The binder covered a stretch of UPF0260 protein DDZ18_09980, from Pseudomonadota, that ran from cysteine-rich loops across a largely hydrophobic strand to an acidic helix. All structures and outcomes described here were computed with a structural model, so they are plausible predictions that have not been tested experimentally.

Target sequence: MTDERPFYERKTLEEMTSSEWESLCDGCGKCCVLLLVDADDPEERVRRTDVGCRLLDLKTVRCGDYANRHQRVPGCVRLTPENIGQLHWMPDTCAYRLINEGRPLPDWHPLKTGDPDSTRKAGVGVHGTLVSERDVDDADLEDHILE

Starting minibinder, 75 residues: QSLRELYDEIKSLKKRLDLLKKRIEESGEGVEEAKEILELYKKAVRKAREKAGHYPLYVKKKLFREIEKLIEKNQ

A model of the two together, with the target as the first chain:
């Protein structure tokens, strides 16, 4: 029996290797949906939509152009240990957020299940719930708010 | 132009459009200015949309549609 806990229970985000870092993404796709704020809302509450990023492959819920995502979508922020705490709208279940907050990964996370598809199977991801940003005019964005 | 600057521009243009909407409703004046400001608003929203990625995007759907209808009615 190993006496060593998994890296995600013993390392900070800053201590992780690139491979460990990339393995934290659960593939849920929630960070790749457009978020809206009503300009008249004095509390500036963030509203979730069913509109997926223009680069997102809606069937696989993977970025369709991961290598060039920052050039094509400048606001696609490369998450870092330093900035994750500033991105308050990141999903509650995002592993990067959870680890940054000292919280455990959910039981359905692929790192815990060993199944790369377990997020979809658990019904957590955005699979099958989105329309593409490419198909939504600017004037219609607010029609897609989920609440 | 930063995303924050675009959001400030969007808010400013939206306030301007709110005032123009009232003026057009009350007197019929301001249609050409409303067209100009609406185009600036559309451009700012488009730029913000292109940049936002994981960041929230500021919008107001009623204003967008209301101004377009008002402009059409007064042309």
């Amino acid at each position: 029996m190993t006496d060593e806990r998994p890296f995600y229970e013993r390392k900070t985000l800053e201590e992780m290797t690139s491979s460990e870092w990339e393995s934290l993404c659960d593939g849920c796709g929630k960070c790749c949906v457009l978020l809206l704020v009503d300009a008249d809302d004095p509390e500036e509450r963030v509203r979730r939509t069913d509109v997926g990023c223009r680069l997102l492959d809606l069937k696989t819920v993977r970025c369709g152009d991961y290598a060039n995502r920052h050039q094509r979508v400048p606001g696609c922020v490369r998450l870092t240990p330093e900035n994750i705490g500033q991105l308050h709208w990141m999903p509650d279940t995002c592993a990067y957020r959870l680890i940054n907050e000292g919280r455990p990964l959910p039981d359905w996370h692929p790192l815990k299940t060993g199944d790369p598809d377990s997020t979809r199977k658990a019904g957590v991801g955005v699979h099958g719930t989105l329309v593409s940003e490419r198909d939504v005019d600017d004037a219609d964005l607010e029609d897609h708010i989920l609440e | 132009q930063s995303l924050r600057e675009l959001y400030d521009e969007i808010k400013s243009l939206k306030k301007r459009l709110d005032l123009l909407k009232k003026r057009i409703e009350e007197s019929g004046e301001g249609v050409e200015e409303a067209k100009e400001i609406l185009e600036l608003y559309k451009k700012a929203v488009r730029k913000a949309r292109e940049k936002a990625g994981h960041y929230p995007l500021y919008v107001k759907k009623k204003l967008f549609r209301e101004i377009e209808k008002l402009i059409e009615k007064n042309q």

Binder residues 54 to 56 lay against the target's loops, residues 57 to 59 paired with its strand, and arginines from the second and third helices reached its acidic helix. Each candidate carried replacements in the template, meaning the best binder up to that point.

The first candidate, p.His54Leu/p.Lys61Leu, brought a predicted gain and became the template. Leu54 kept a backbone hydrogen bond with target Gly75 and packing against Cys76, while exchanging histidine's contacts with Cys31, Val77 and Trp89 for packing against Cys32 and Cys53. Lys61 had formed a salt bridge with target Asp143, whereas Leu61 rested against Asp38 and Ile145. Nonpolar packing may have suited both loop positions, but neither replacement was tested alone.

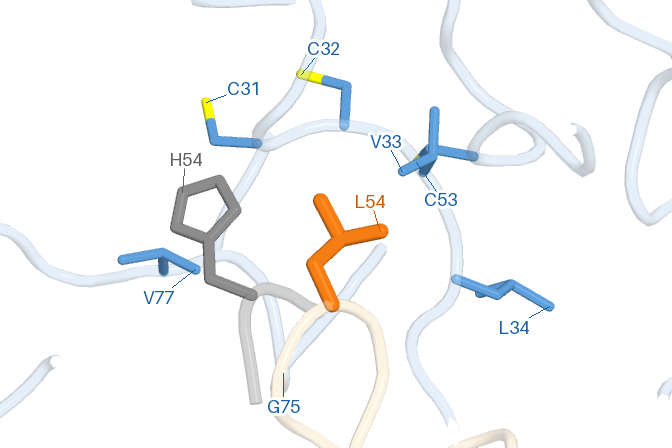
Replacement p.His54Leu, with the old side chain in gray, the new one in orange, and target residues including Cys32, Cys53 and Gly75 in blue. Dashes in these pictures mark polar contacts in a single prediction; the text goes by what most predictions agree on, which may be fewer bonds.

In the binder's strand, p.Val59Ile gave a predicted gain and was carried forward. Both residues made the same backbone hydrogen bonds with target Val37 and Ala39, so the contacts did not explain the difference.

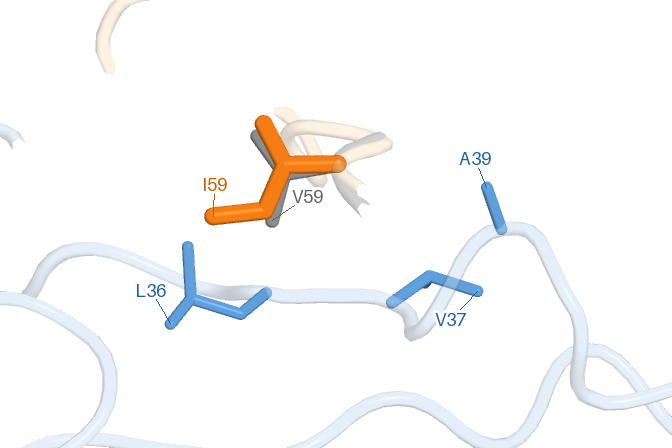
Replacement p.Val59Ile beside target Leu36, Val37 and Ala39.

Candidate p.Arg49Met, in the second helix, produced a large predicted loss. Arginine had formed salt bridges with target Glu133 and Asp138, hydrogen-bonded to the backbone of Glu133 and Val136, and leaned on Leu141. With methionine, the binder could not be placed reliably, plausibly because an uncharged thioether cannot sustain that polar network.

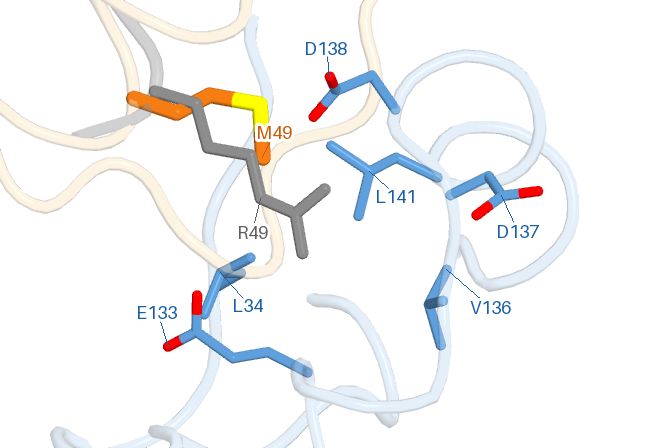
Replacement p.Arg49Met, overlaid on the template's pose, near target Glu133, Val136 and Asp138.

One helical turn away, p.Arg46Gln led to a large predicted loss. Arginine had packed against target Asp138 and paired with its charge, while glutamine only grazed it. Binder Leu54 also lost its cysteine packing, and new contacts from binder Lys14 and Val45 apparently did not compensate.

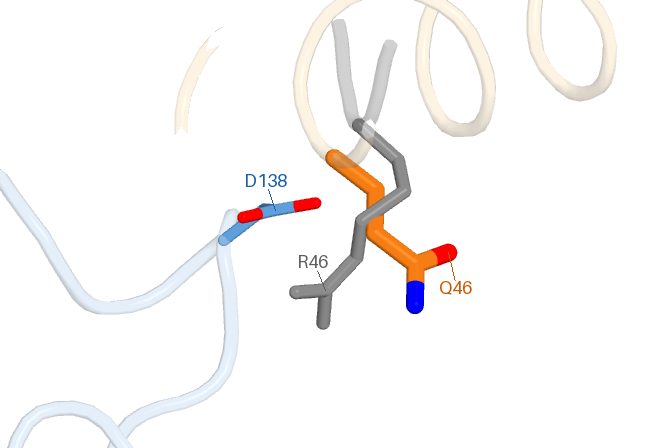
Replacement p.Arg46Gln beside target Asp138.

For p.Gly53Leu, in the loop after the second helix, the predicted loss was large. Glycine had only brushed target Leu34 and Gly75, yet the candidate had no dependable binding arrangement. The loop may have needed glycine's small size or its unusual backbone freedom.

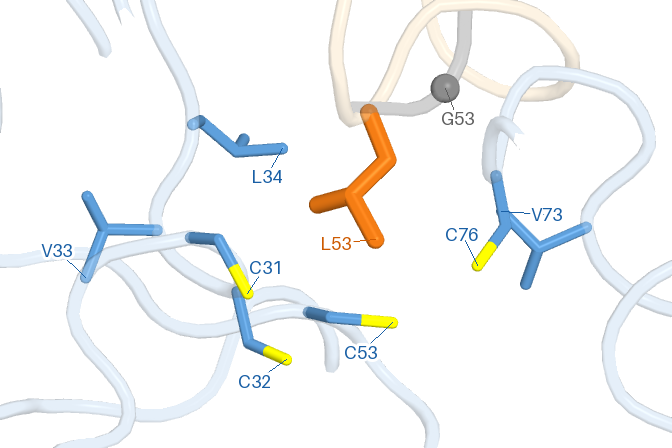
Replacement p.Gly53Leu among target Cys31, Cys32, Leu34 and Cys76.

Candidate p.Glu50His registered a predicted loss. Glutamate, in the second helix, had no stable partner, whereas histidine hydrogen-bonded to target Arg54 and packed against Pro74. These added contacts left the outcome unexplained.

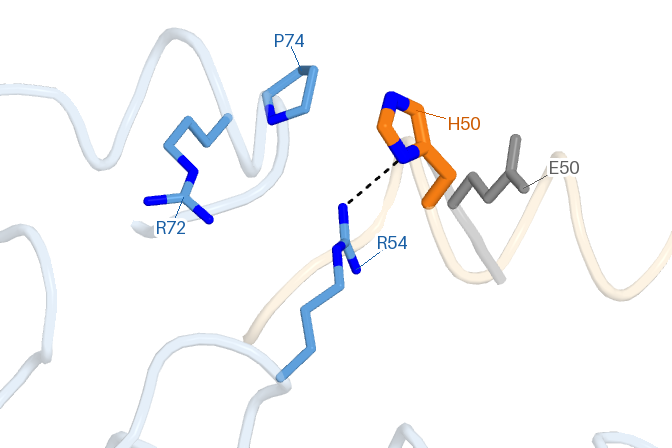
Replacement p.Glu50His near target Arg54, Arg72 and Pro74.

Back at binder position 49, p.Arg49Ile resulted in a predicted loss. Isoleucine packed against target Asp138 and Leu141 but lacked arginine's salt bridges and hydrogen bonds. Binder Arg46 picked up a salt bridge with target Glu133, which may help explain why the loss was smaller than with methionine.

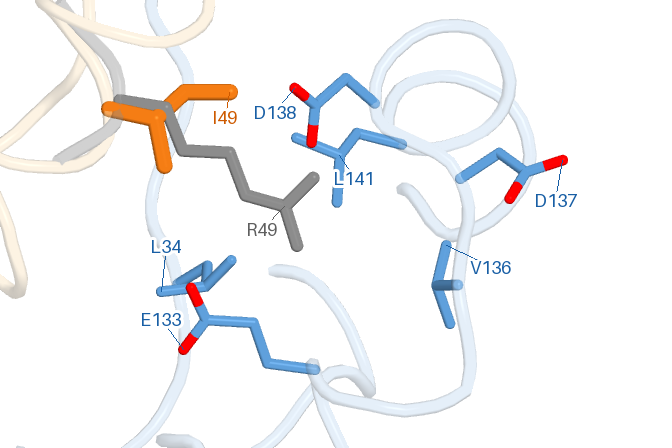
Replacement p.Arg49Ile near target Glu133, Asp138 and Leu141.

Combining p.Ala52Gln/p.Leu61Val caused a large predicted loss, and no convincing complex emerged. Ala52, at the end of the second helix, had lightly touched target Gly75, while Leu61 had packed against Asp38, Glu142 and Ile145. Glutamine might have crowded its site or valine might have fallen short, but their effects could not be separated.

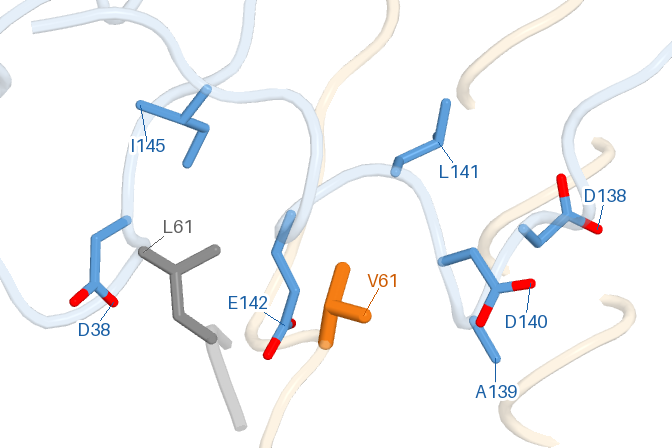
Replacement p.Leu61Val, overlaid on the template's pose, near target Asp38, Glu142 and Ile145.

Just past the binder's strand, p.Lys60Pro yielded a predicted gain and joined Leu54, Ile59 and Leu61 in the template. Lysine had formed a salt bridge with target Asp40; proline instead sat against Ala39. Binder Lys14 took over the bridge to Asp40, and the backbone of Leu61 gained a hydrogen bond to target Asp38. Because its ring restricts the backbone, proline may have held this loop in a favorable shape.

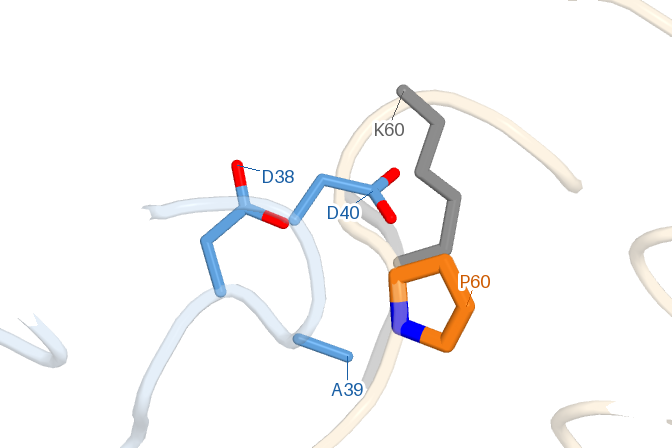
Replacement p.Lys60Pro beside target Asp38, Ala39 and Asp40.

With p.Leu61Asp came a large predicted loss, and the binder's placement became uncertain. Leucine had packed against target Asp38, so aspartate probably both removed nonpolar contact and brought like charges together.

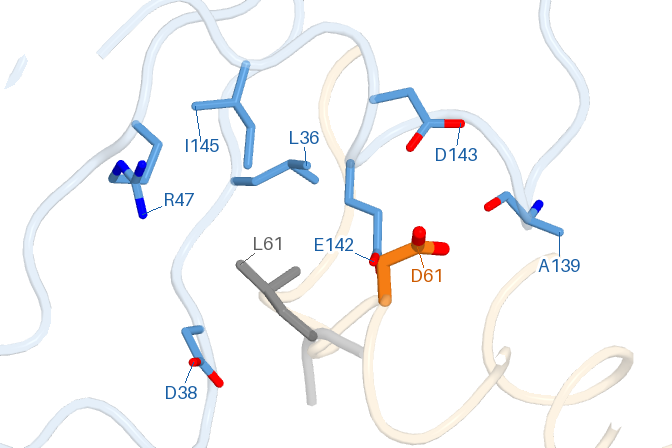
Replacement p.Leu61Asp, overlaid on the template's pose, near target Asp38, Glu142 and Asp143.

Candidate p.Arg46Glu/p.Leu61Lys showed a large predicted loss and no reliable docking. It reversed the charge facing target Asp138 and removed the leucine lying against Asp38. Repulsion at binder position 46 would fit the earlier sensitivity to glutamine there, although lysine could also have contributed.

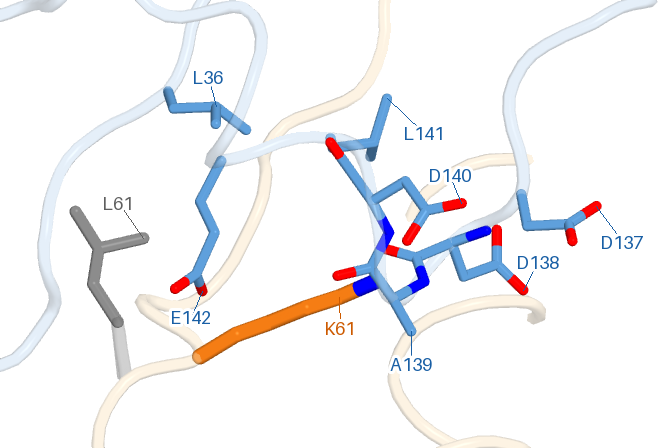
Replacement p.Leu61Lys, overlaid on the template's pose, near target Leu36, Asp138 and Glu142.

Within the strand, p.Leu57Trp/p.Ile59Val incurred a large predicted loss, leaving no well-defined complex. Leu57 had packed against target Leu36 and paired with the backbone of Leu35 and Val37, and Ile59 had continued the pairing to Ala39. Valine undid an earlier gain but had previously allowed docking, so tryptophan's bulk was the likelier source of disruption.

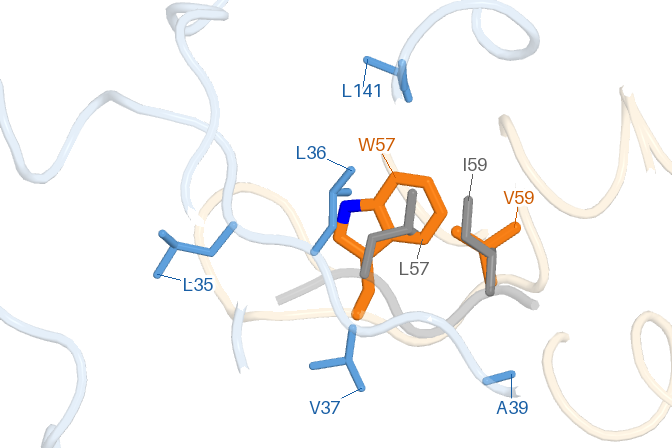
Replacements p.Leu57Trp/p.Ile59Val along target Leu35, Leu36, Val37 and Ala39.

The pair p.Tyr55His/p.Tyr58Leu returned a large predicted loss. In the loop, Tyr55 had packed against target Gly75, Val77 and Trp89 and hydrogen-bonded to the Arg78 backbone; the smaller histidine packed only against Trp89 and bonded to Gly75 instead. In the strand, Leu58 retained tyrosine's contact with target Val37 but traded Glu44 for Ala39. The reach of either tyrosine could have mattered.

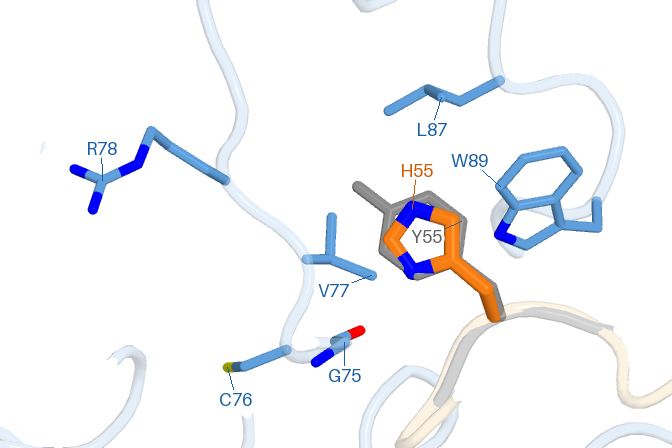
Replacement p.Tyr55His among target Gly75, Val77, Arg78 and Trp89.

In the third helix, p.Phe64Leu left the prediction essentially unchanged, and the template kept phenylalanine. Both side chains rested on target Ala139, suggesting that this small contact did not require an aromatic ring.

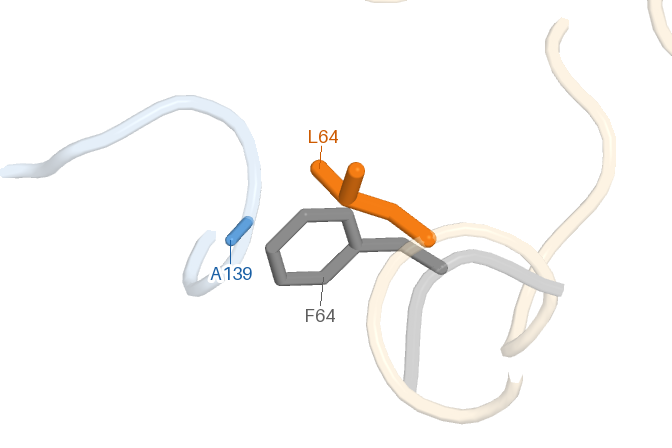
Replacement p.Phe64Leu beside target Ala139.

Just before the strand, p.Pro56Tyr gave a large predicted loss. Proline had nestled among target Leu35, Val46 and Trp89, and with tyrosine no trustworthy placement was found. The larger ring may have overfilled that hydrophobic site while also removing proline's backbone restraint.

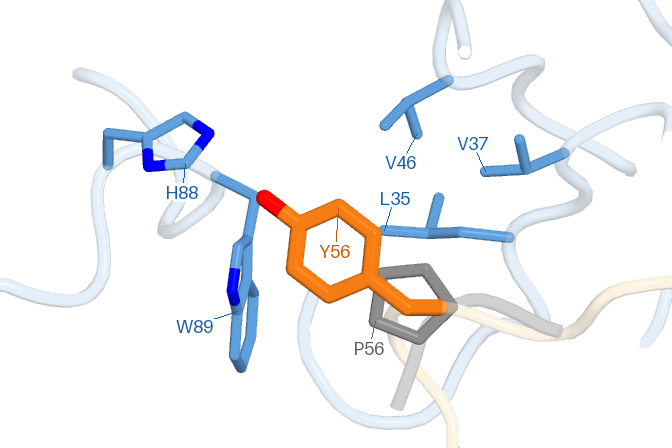
Replacement p.Pro56Tyr among target Leu35, Val46 and Trp89.

For p.Leu54Asn/p.Tyr58Glu, the outcome was a predicted loss. Asn54 exchanged leucine's packing against target Cys32, Cys53 and Cys76 for contact with Cys31 and hydrogen bonds to the backbone of Cys31 and Val77. Glu58 still touched target Val37 but placed a negative charge near Glu44, where tyrosine had packed. Either change could have been costly, as could the disappearance of the salt bridge from binder Arg49 to target Glu133.

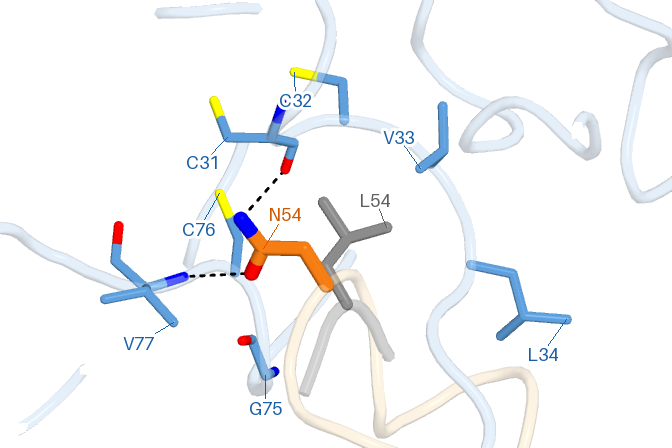
Replacement p.Leu54Asn near target Cys31, Cys32, Cys76 and Val77.

Candidate p.Tyr55Ser/p.Leu61Lys produced a large predicted loss. Serine merely skimmed target Gly75, giving up tyrosine's contacts with Val77, Arg78 and Trp89. Lys61 still packed against target Asp38 and also reached Glu142. The missing ring seemed the likelier cause, although the pairing prevented a firm assignment.

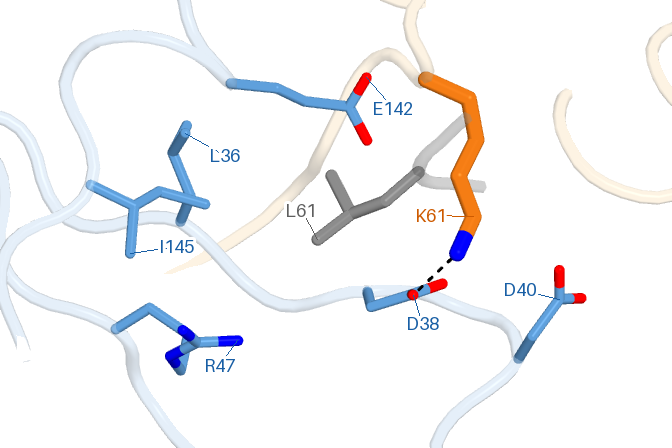
Replacement p.Leu61Lys near target Asp38, Glu142 and Ile145.

The best design overall carried p.His54Leu/p.Val59Ile/p.Lys60Pro/p.Lys61Leu. It represented a large predicted gain over the start, and its interface was modelled with confidence.

Final sequence: QSLRELYDEIKSLKKRLDLLKKRIEESGEGVEEAKEILELYKKAVRKAREKAGLYPLYIPLKLFREIEKLIEKNQ

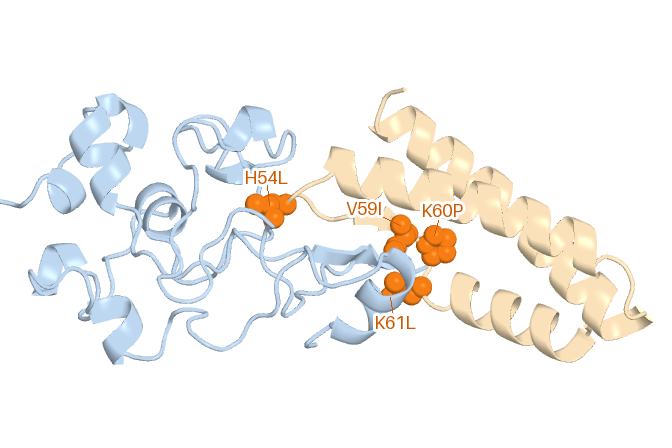
The final complex, with the target in pale blue, the binder in pale orange, and side chains that differ from the start as orange spheres.

Against this target, the predictions favored a short binder strand, Leu57, Tyr58 and Ile59, paired with the target backbone from Leu35 to Ala39 and followed by a rigid Pro60 and a nonpolar Leu61. Facing the target's loops, they favored a tiny Gly53, a hydrophobic Leu54, a long aromatic Tyr55 and a compact Pro56, although the evidence for positions 54, 55, 57 and 58 came only from paired replacements. Target Glu133 and Asp138 were best served by arginines at binder positions 46 and 49, while position 64 accepted either phenylalanine or leucine. The predictions argued against removing those arginines, adding bulk at positions 53, 56 and probably 57, or placing an acidic side chain at 61 and probably 58.